Mutating a nanobody against Pararhodobacter marinus TfoX

The starting design was a 121-residue nanobody (VHH) modelled against the competence protein TfoX of Pararhodobacter marinus. All structures and effects were computed, by comparing predicted interfaces, and none was measured.

Target: MASSAETVAFMREQLSGAGMVEAKRMFGEWGLYLDGKFIGVICDDTLYLKDLPGARAAFPEAETAPPYPGAKPALVASPLLDEPERLCRVARAVWDDLPVPRPKTPRKKP

Starting design: QVQLQESGGGLVQPGGSLRLSCAASGRLFRIYPMSWFRQAPGKEREFVAVADWDFGLTFYADSVQGRFTVSRDDAKNTVYLQMNSLKPEDTAVYYCAIDRVTRGGEFTTYWGQGTQVTVSS

Predicted structure:
């Protein structure tokens, strides 16, 4: 079962303290982006964040589960939806552990 | 600047196999999900598959499920689409794609140039 747009909008609101949050529909699920990086997915009305070291340290009691059969376990972050400050810290921790894009400064020739 | 380059297309008989490659500049596959799309003559571009390796996430269009597999080679910064049991309806130009979010919150899709796959007797 896919996630409803209303549920996705609520999740974006609870994450808004972390930065610019965008969601894009992907094949019936939702990809979740924070400040330009892909940090998680929303599947079946459930919020999953990438299981990376900083996020694990910020949410050590997290349940992990695959967002769908065959996927790698991810942090089940839905329990934090009613704790938006902590949710935002965990989301930022995911962002911090993801690779940065190549040069931050535009070059005369790309 | 995002550069995506597909290769590996060709002519193959029904039931045959091909492996497509998508090479990306930098480490884009570590940051963004990678998608494959295809466009047959006179049709709109359609979704084939998407993957993100940090999640182990893969989804396939129903029409290719069980026949196509996405994989990657981290040493080469290359994503592959293994296409088995090919059918005439798989004939299309195949594109790899990455979606990026700009600072303004808009999504921009970056497409490769495409590689032709033709399945014919």
């Amino acid at each position: 079962m896919a996630s409803s747009a209303e549920t996705v909008a609520f999740m974006r609101e609870q994450l808004s303290g972390a930065g610019m949050v965008e969601a894009k529909r992907m094949f019936g699920e939702w990809g979740l982006y924070l400040d330009g990086k892909f940090i998680g997915v929303i599947c079946d009305d459930t919020l999953y964040l990438k299981d990376l070291p900083g996020a694990r340290a910020a949410f050590p009691e997290a349940e992990t589960a695959p967002p769908y059969p065959g996927a790698k376990p991810a942090l089940v972050a839905s329990p934090l939806l009613d704790e938006p400050e902590r949710l935002c810290r965990v989301a930022r921790a995911v962002w911090d552990d993801l690779p940065v894009p190549r040069p931050k400064t535009p070059r005369k020739k790309p | 600047q995002v550069q995506l380059q597909e290769s590996g297309g060709g002519l193959v008989q029904p039931g045959g196999s091909l492996r497509l490659s998508c090479a990306a500049s930098g480490r884009l596959f570590r940051i963004y999900p990678m998608s494959w799309f295809r466009q047959a003559p006179g049709k709109e571009r359609e979704f084939v598959a998407v993957a993100d390796w940090d999640f182990g996430l893969t989804f396939y269009a129903d029409s290719v499920q069980g026949r196509f597999t996405v994989s990657r080679d981290d040493a080469k910064n290359t994503v592959y689409l293994q296409m088995n049991s090919l059918k005439p309806e798989d004939t299309a130009v195949y594109y790899c794609a990455i979606d990026r979010v700009t600072r303004g919150g808009e999504f921009t899709t970056y497409w490769g140039q495409g590689t032709q796959v033709t399945v014919s007797s």

Numbering runs sequentially along each chain rather than by an antibody scheme. The binder's CDR1 lay against target G36, F38 and P99. In CDR2, D52 and D54 formed salt bridges with target K50, while F55 sat among the residues around target V41. Binder F47, V50 and F59 covered target F27. In CDR3, D99 paired with target K24, and V101 and F107 rested on target E22 and Y33. Each candidate carried binder mutations made on the best design so far.

Candidate 1. D54→V and D99→R replaced the acidic partners of target K50 and K24. Introduced into the binder, they compromised the predicted affinity. No reliable pose emerged. Both salt bridges had lost their acid, and arginine would probably repel K24, but the two effects could not be separated.

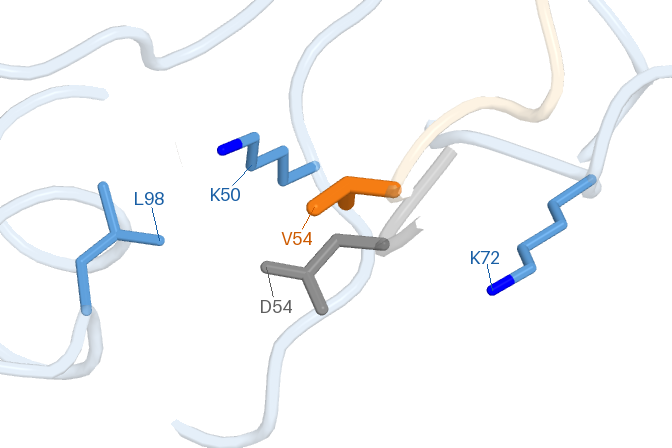
D54→V near target K50, K72 and L98, with the old side chain gray, the new one orange and target residues blue. Throughout, dashed lines are the polar contacts of just the one model drawn; the text counts only contacts that most of the models share.

Candidate 2. L28→F changed a CDR1 residue with no stable contact, and F55→L shrank a side chain touching target F38, G40, V41, L49, K50, P67 and A74. The computed verdict was a gain, and both were kept. F28 stayed off the target. L55 gave up L49, P67 and A74 but held the backbone hydrogen bond to K72. Binder R30 and I31 gained backbone hydrogen bonds to target K50 and F38, so the smaller residue may have let CDR1 settle.

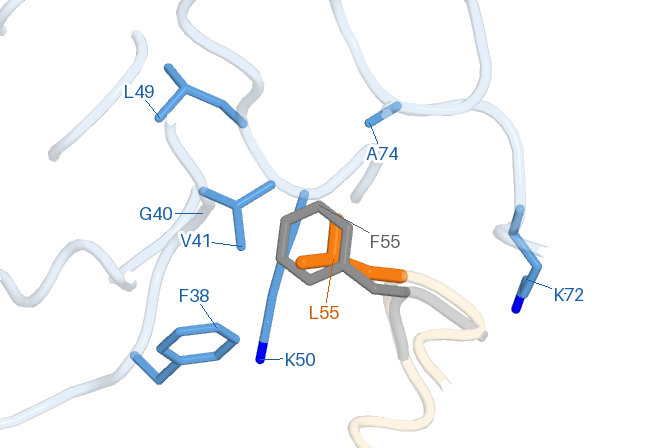
F55→L among target F38, G40, V41, L49, K50, K72 and A74.

Candidate 3. F28→N altered the same non-contacting position, and F59→R replaced a ring that now only grazed target F27 and Y68. The mutant was expected to bind about as well as the best design so far, and was not kept. N28 reached target P99, while R59 bridged to E29 and leaned on Y68. The cost of removing those charges from water may have offset the new bridge.

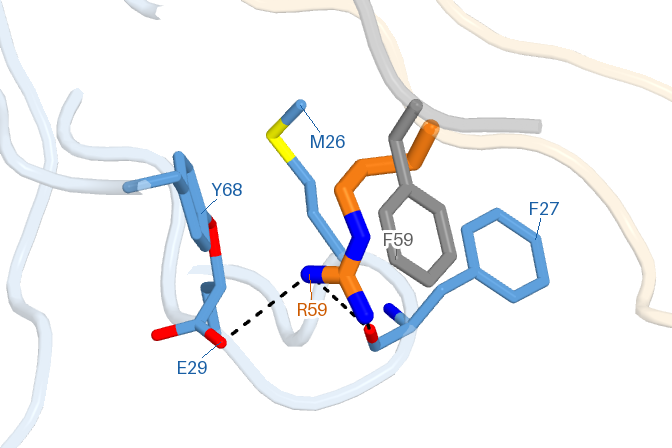
F59→R beside target M26, F27, E29 and Y68.

Candidate 4. D54→P removed a salt-bridge partner of target K50, and L55→F restored the ring beside target F38, G40 and V41. This variant was predicted to be a much weaker binder. It could not be placed with confidence. Proline lacks the charge and may also have distorted CDR2.

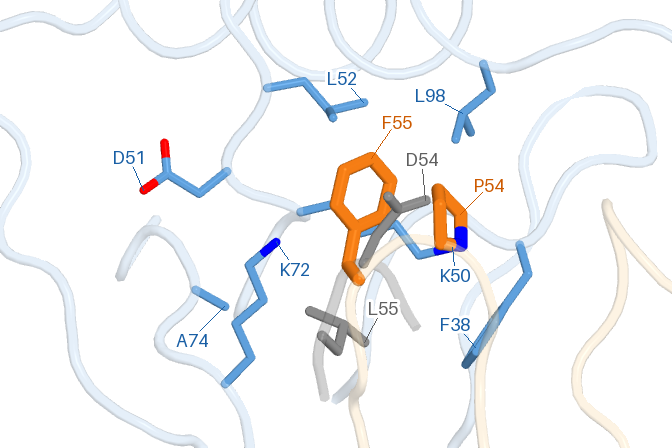
L55→F and D54→P near target F38, K50, K72 and A74.

Candidate 5. D54→G stripped away the side chain paired with target K50, and T108→V changed a CDR3 residue outside the interface. As a variant of the best design so far, it was modelled as far weaker. Again no dependable pose appeared. Valine, proline and glycine at 54 had all coincided with this result, suggesting that the acid anchored the loop.

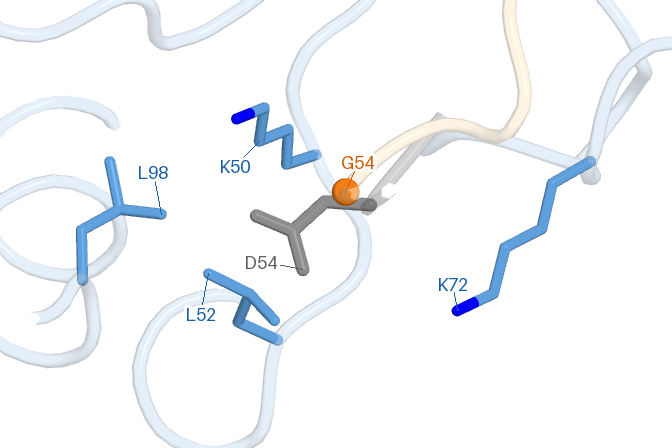
D54→G near target K50, L52, K72 and L98.

Candidate 6. R27→Q neutralized a CDR1 residue with no lasting contact, and L57→I reshaped a CDR2 side chain resting on target Y68. Together they improved the predicted affinity and were carried forward. Q27 met target P99, I57 spanned F27 and Y68, and binder V101 reached target M20. Isoleucine may have fitted the aromatic patch better, and less positive charge may have suited the target's basic tail.

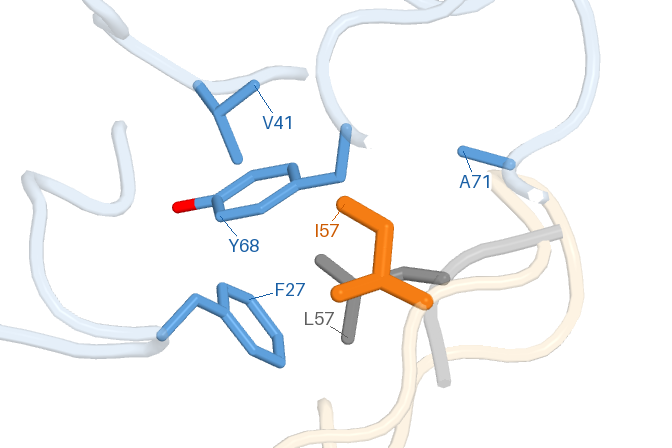
L57→I beside target F27, V41, Y68 and A71.

Candidate 7. L55→F enlarged the residue against target F38, G40, V41 and K50, and T58→R changed one with no regular contact. The computed verdict was a loss. F55 added target L49 and A74, and R58 made a backbone hydrogen bond to Y68. However, binder R30 and I31 lost their backbone bonds to target K50 and F38. The bulkier ring may have won local contact at CDR1's expense.

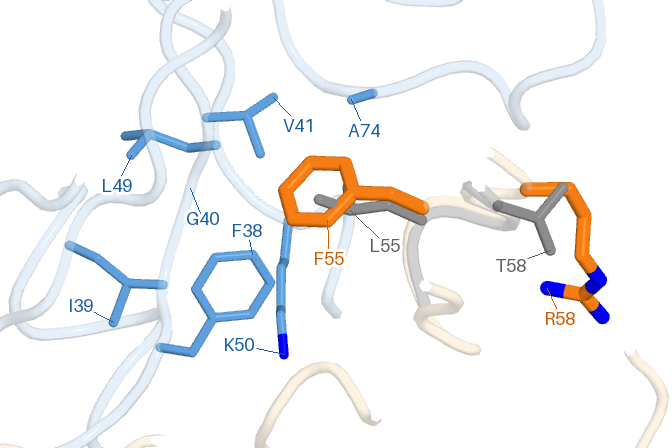
L55→F and T58→R, with target F38, G40, V41, L49, K50 and A74.

Candidate 8. P33→V replaced the CDR1 proline lying on target M26, F27 and F38, and V101→Y enlarged a CDR3 residue on target M20, E22 and Y33. The mutant was expected to bind far less avidly. Its position on the target was uncertain. Either a loosened CDR1 or crowding by tyrosine could have been responsible.

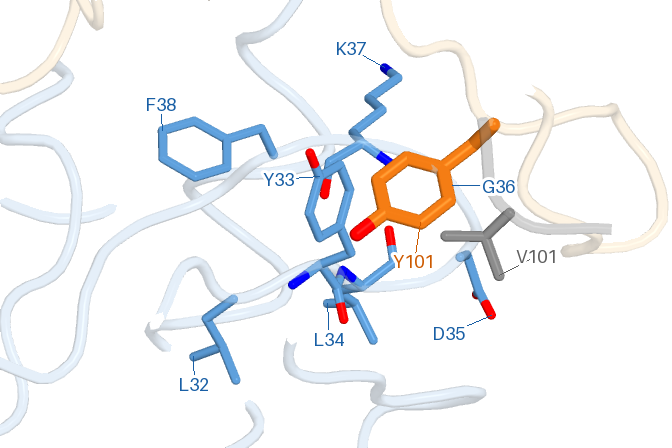
V101→Y laid onto the earlier design's pose, near target Y33, G36, K37 and F38.

Candidate 9. I57→V shortened the residue spanning target F27 and Y68, and G105→M added a side chain where CDR3 had skimmed target M20 and E22. This variant was predicted to be much weaker. M105 touched target M20, V21 and E22, but binder V101 lost M20, and both V57 and binder V50 were off target F27. Uncovering that ring, or losing glycine's flexibility, probably outweighed the additions.

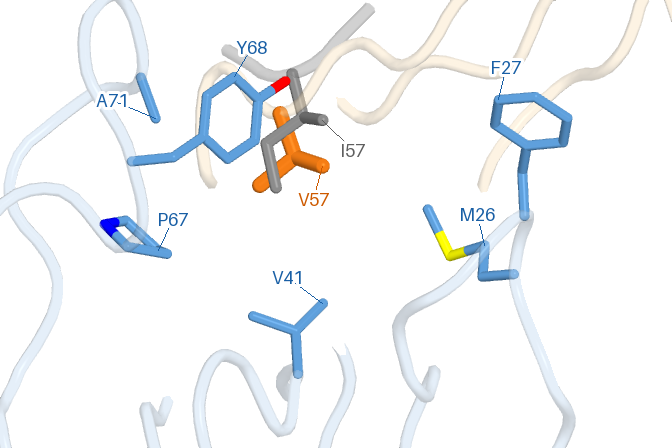
I57→V near target M26, F27, V41 and Y68.

Candidate 10. I31→Y replaced a CDR1 residue nestled against target K37, P99 and P101, and G56→L filled out a CDR2 glycine lightly touching target G70, A71 and K72. The result was modelled as a far weaker binder than the best design so far. The pose shifted. Y31 kept its backbone bond to F38 but lost P101, L56 only brushed K72, and binder Q27 and R30 left target P99. One or both side chains were probably too large.

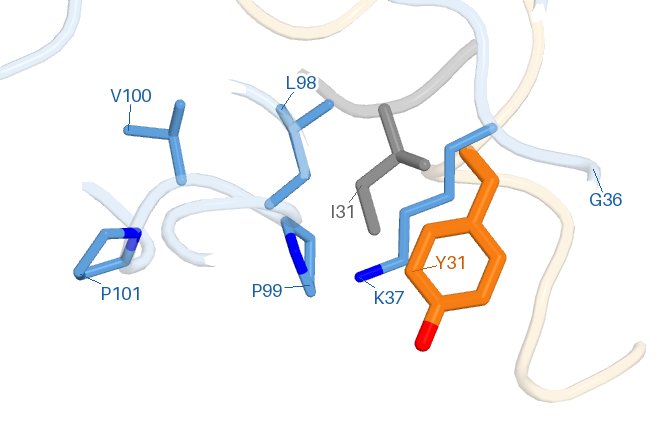
I31→Y beside target G36, K37, L98, P99 and P101.

Candidate 11. R30→Y changed a residue that lay on target P99 and made a backbone hydrogen bond to K50, and V101→I lengthened the one on target M20, E22 and Y33. Introducing them sharply lowered the predicted affinity. Y30 kept P99 without the hydrogen bond, I101 lost M20, and binder Q27 slipped off P99. These modest changes did not fully explain so large a drop.

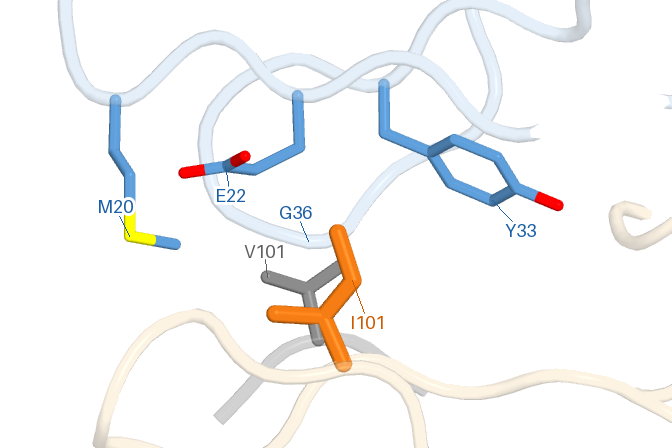
V101→I near target M20, E22, Y33 and G36.

Candidate 12. I31→D put a charge against target K37, P99 and P101, and A51→T enlarged a CDR2 residue in slight contact with target F27. The computed verdict was a large loss. No convincing pose was found. Despite the nearby lysine, this proline-rich patch probably needed a fitted hydrophobic side chain, though threonine may have contributed.

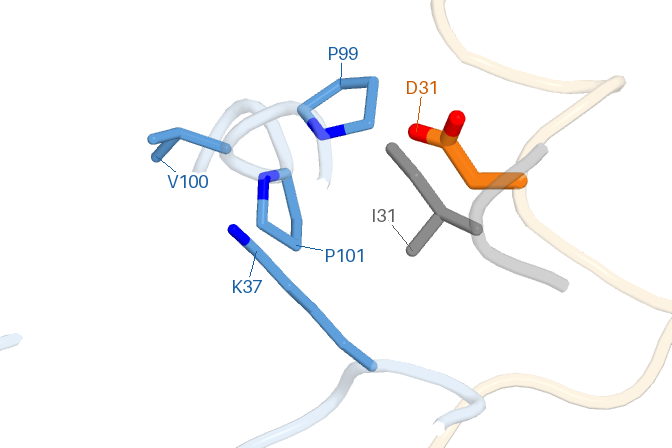
I31→D beside target K37, P99, V100 and P101.

Candidate 13. F59→L and F107→L removed two rings, the first on target F27 and the second across target E22, A23, K24 and Y33. The mutant was expected to bind less avidly. L59 touched Y68 instead, L107 retained only K24, and binder R30 lost its bond to target K50. Leucine apparently could not cover these surfaces as phenylalanine had.

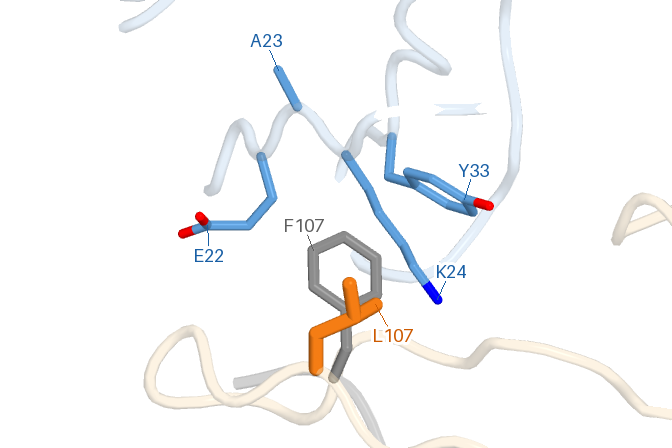
F107→L near target E22, A23, K24 and Y33.

Candidate 14. R100→Q changed a CDR3 residue with no consistent contact, and V101→W put a large ring against target M20, E22 and Y33. This variant was predicted to be far weaker. Q100 stayed clear and W101 kept valine's partners, but binder F107 lost target A23 and binder V50 lost target F27. As with tyrosine and isoleucine, extra bulk at 101 may have disturbed the fit, though it was never tested alone.

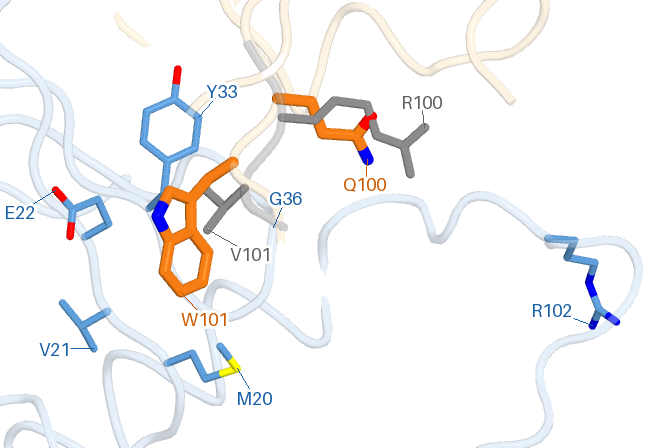
V101→W and R100→Q near target M20, E22, Y33, G36 and R102.

Candidate 15. Y32→L replaced a CDR1 ring that glanced off target G36, F38 and P101, and D52→E lengthened an acid lying on target F38 and bridged to K50. The design was modelled as a stronger binder than the best so far, and both mutations were kept. L32 rested on target Y33, and E52 preserved both interactions. Binder I57 gained target F38 and binder T58 bonded to Y68, while R30 lost its K50 bond and L55 left F38. Repacking around the intact salt bridge may have explained the gain.

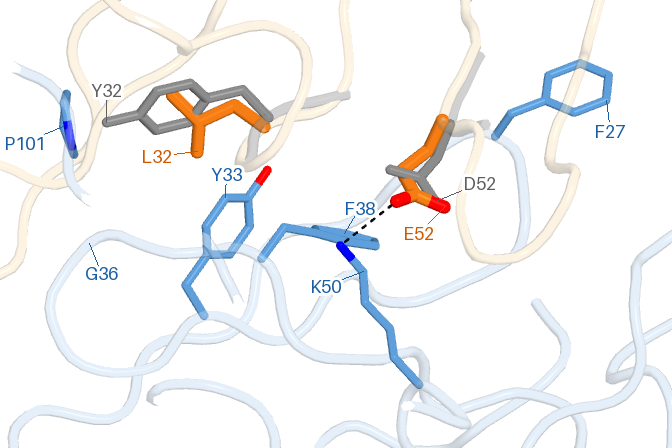
D52→E and Y32→L among target F27, Y33, G36, F38, K50 and P101.

Candidate 16. L55→F enlarged the residue on target G40, V41 and K50, and R100→M changed a side chain outside the interface. The pair compromised the predicted affinity. M100 made no contact, and F55 spread onto target F38, I39, L49, P67 and A74. Binder I57 exchanged target F38 for F27, and T58 lost its bond to Y68. Once more, the ring's wider reach seemed to unsettle other contacts.

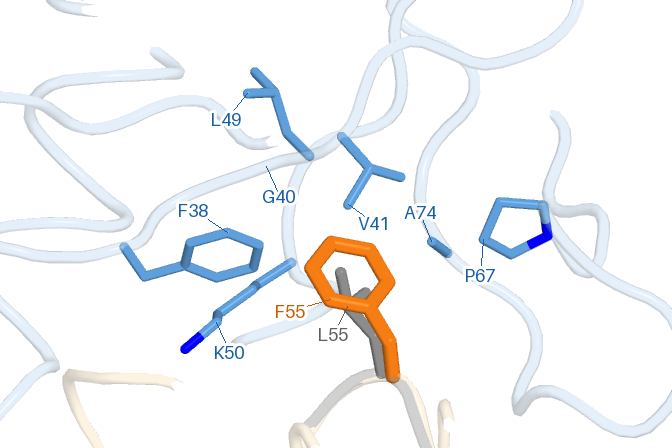
L55→F among target F38, G40, V41, L49, K50, P67 and A74.

Candidate 15 was the best overall, carrying R27→Q, L28→F, Y32→L, D52→E, F55→L and L57→I. Its interface was confidently modelled, and its predicted binding was far better than the starting design's.

Final design: QVQLQESGGGLVQPGGSLRLSCAASGQFFRILPMSWFRQAPGKEREFVAVAEWDLGITFYADSVQGRFTVSRDDAKNTVYLQMNSLKPEDTAVYYCAIDRVTRGGEFTTYWGQGTQVTVSS

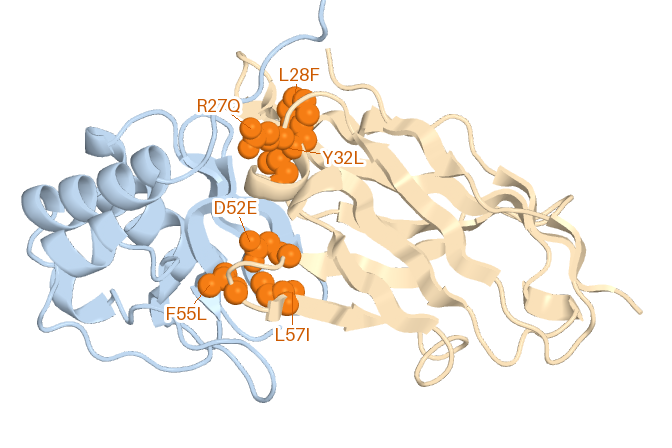
The final complex, with the target pale blue, the binder pale orange and side chains that differ from the start as orange spheres.

Because mutations came in pairs, the preferences at single positions remained inferences. The predictions favored acids facing the target's lysines: binder E52 and D54 at K50, and D99 at K24. They favored medium-sized hydrophobic residues along the middle of the interface, with binder I31 against target K37, P99 and P101, L32 on Y33, L55 by G40 and V41, and I57 on F38 and Y68. Backbone hydrogen bonds from binder I31 to target F38 and from L55 to K72 accompanied that packing. Binder P33 on target F38 and compact V101 on E22 and Y33 were best left alone, as were the rings of F107 by K24 and, less strictly, F59 by F27. The predictions argued against removing the acid at 54, placing a charge or a ring at 31, returning to phenylalanine at 55, and adding bulk at 101 or at glycines 56 and 105.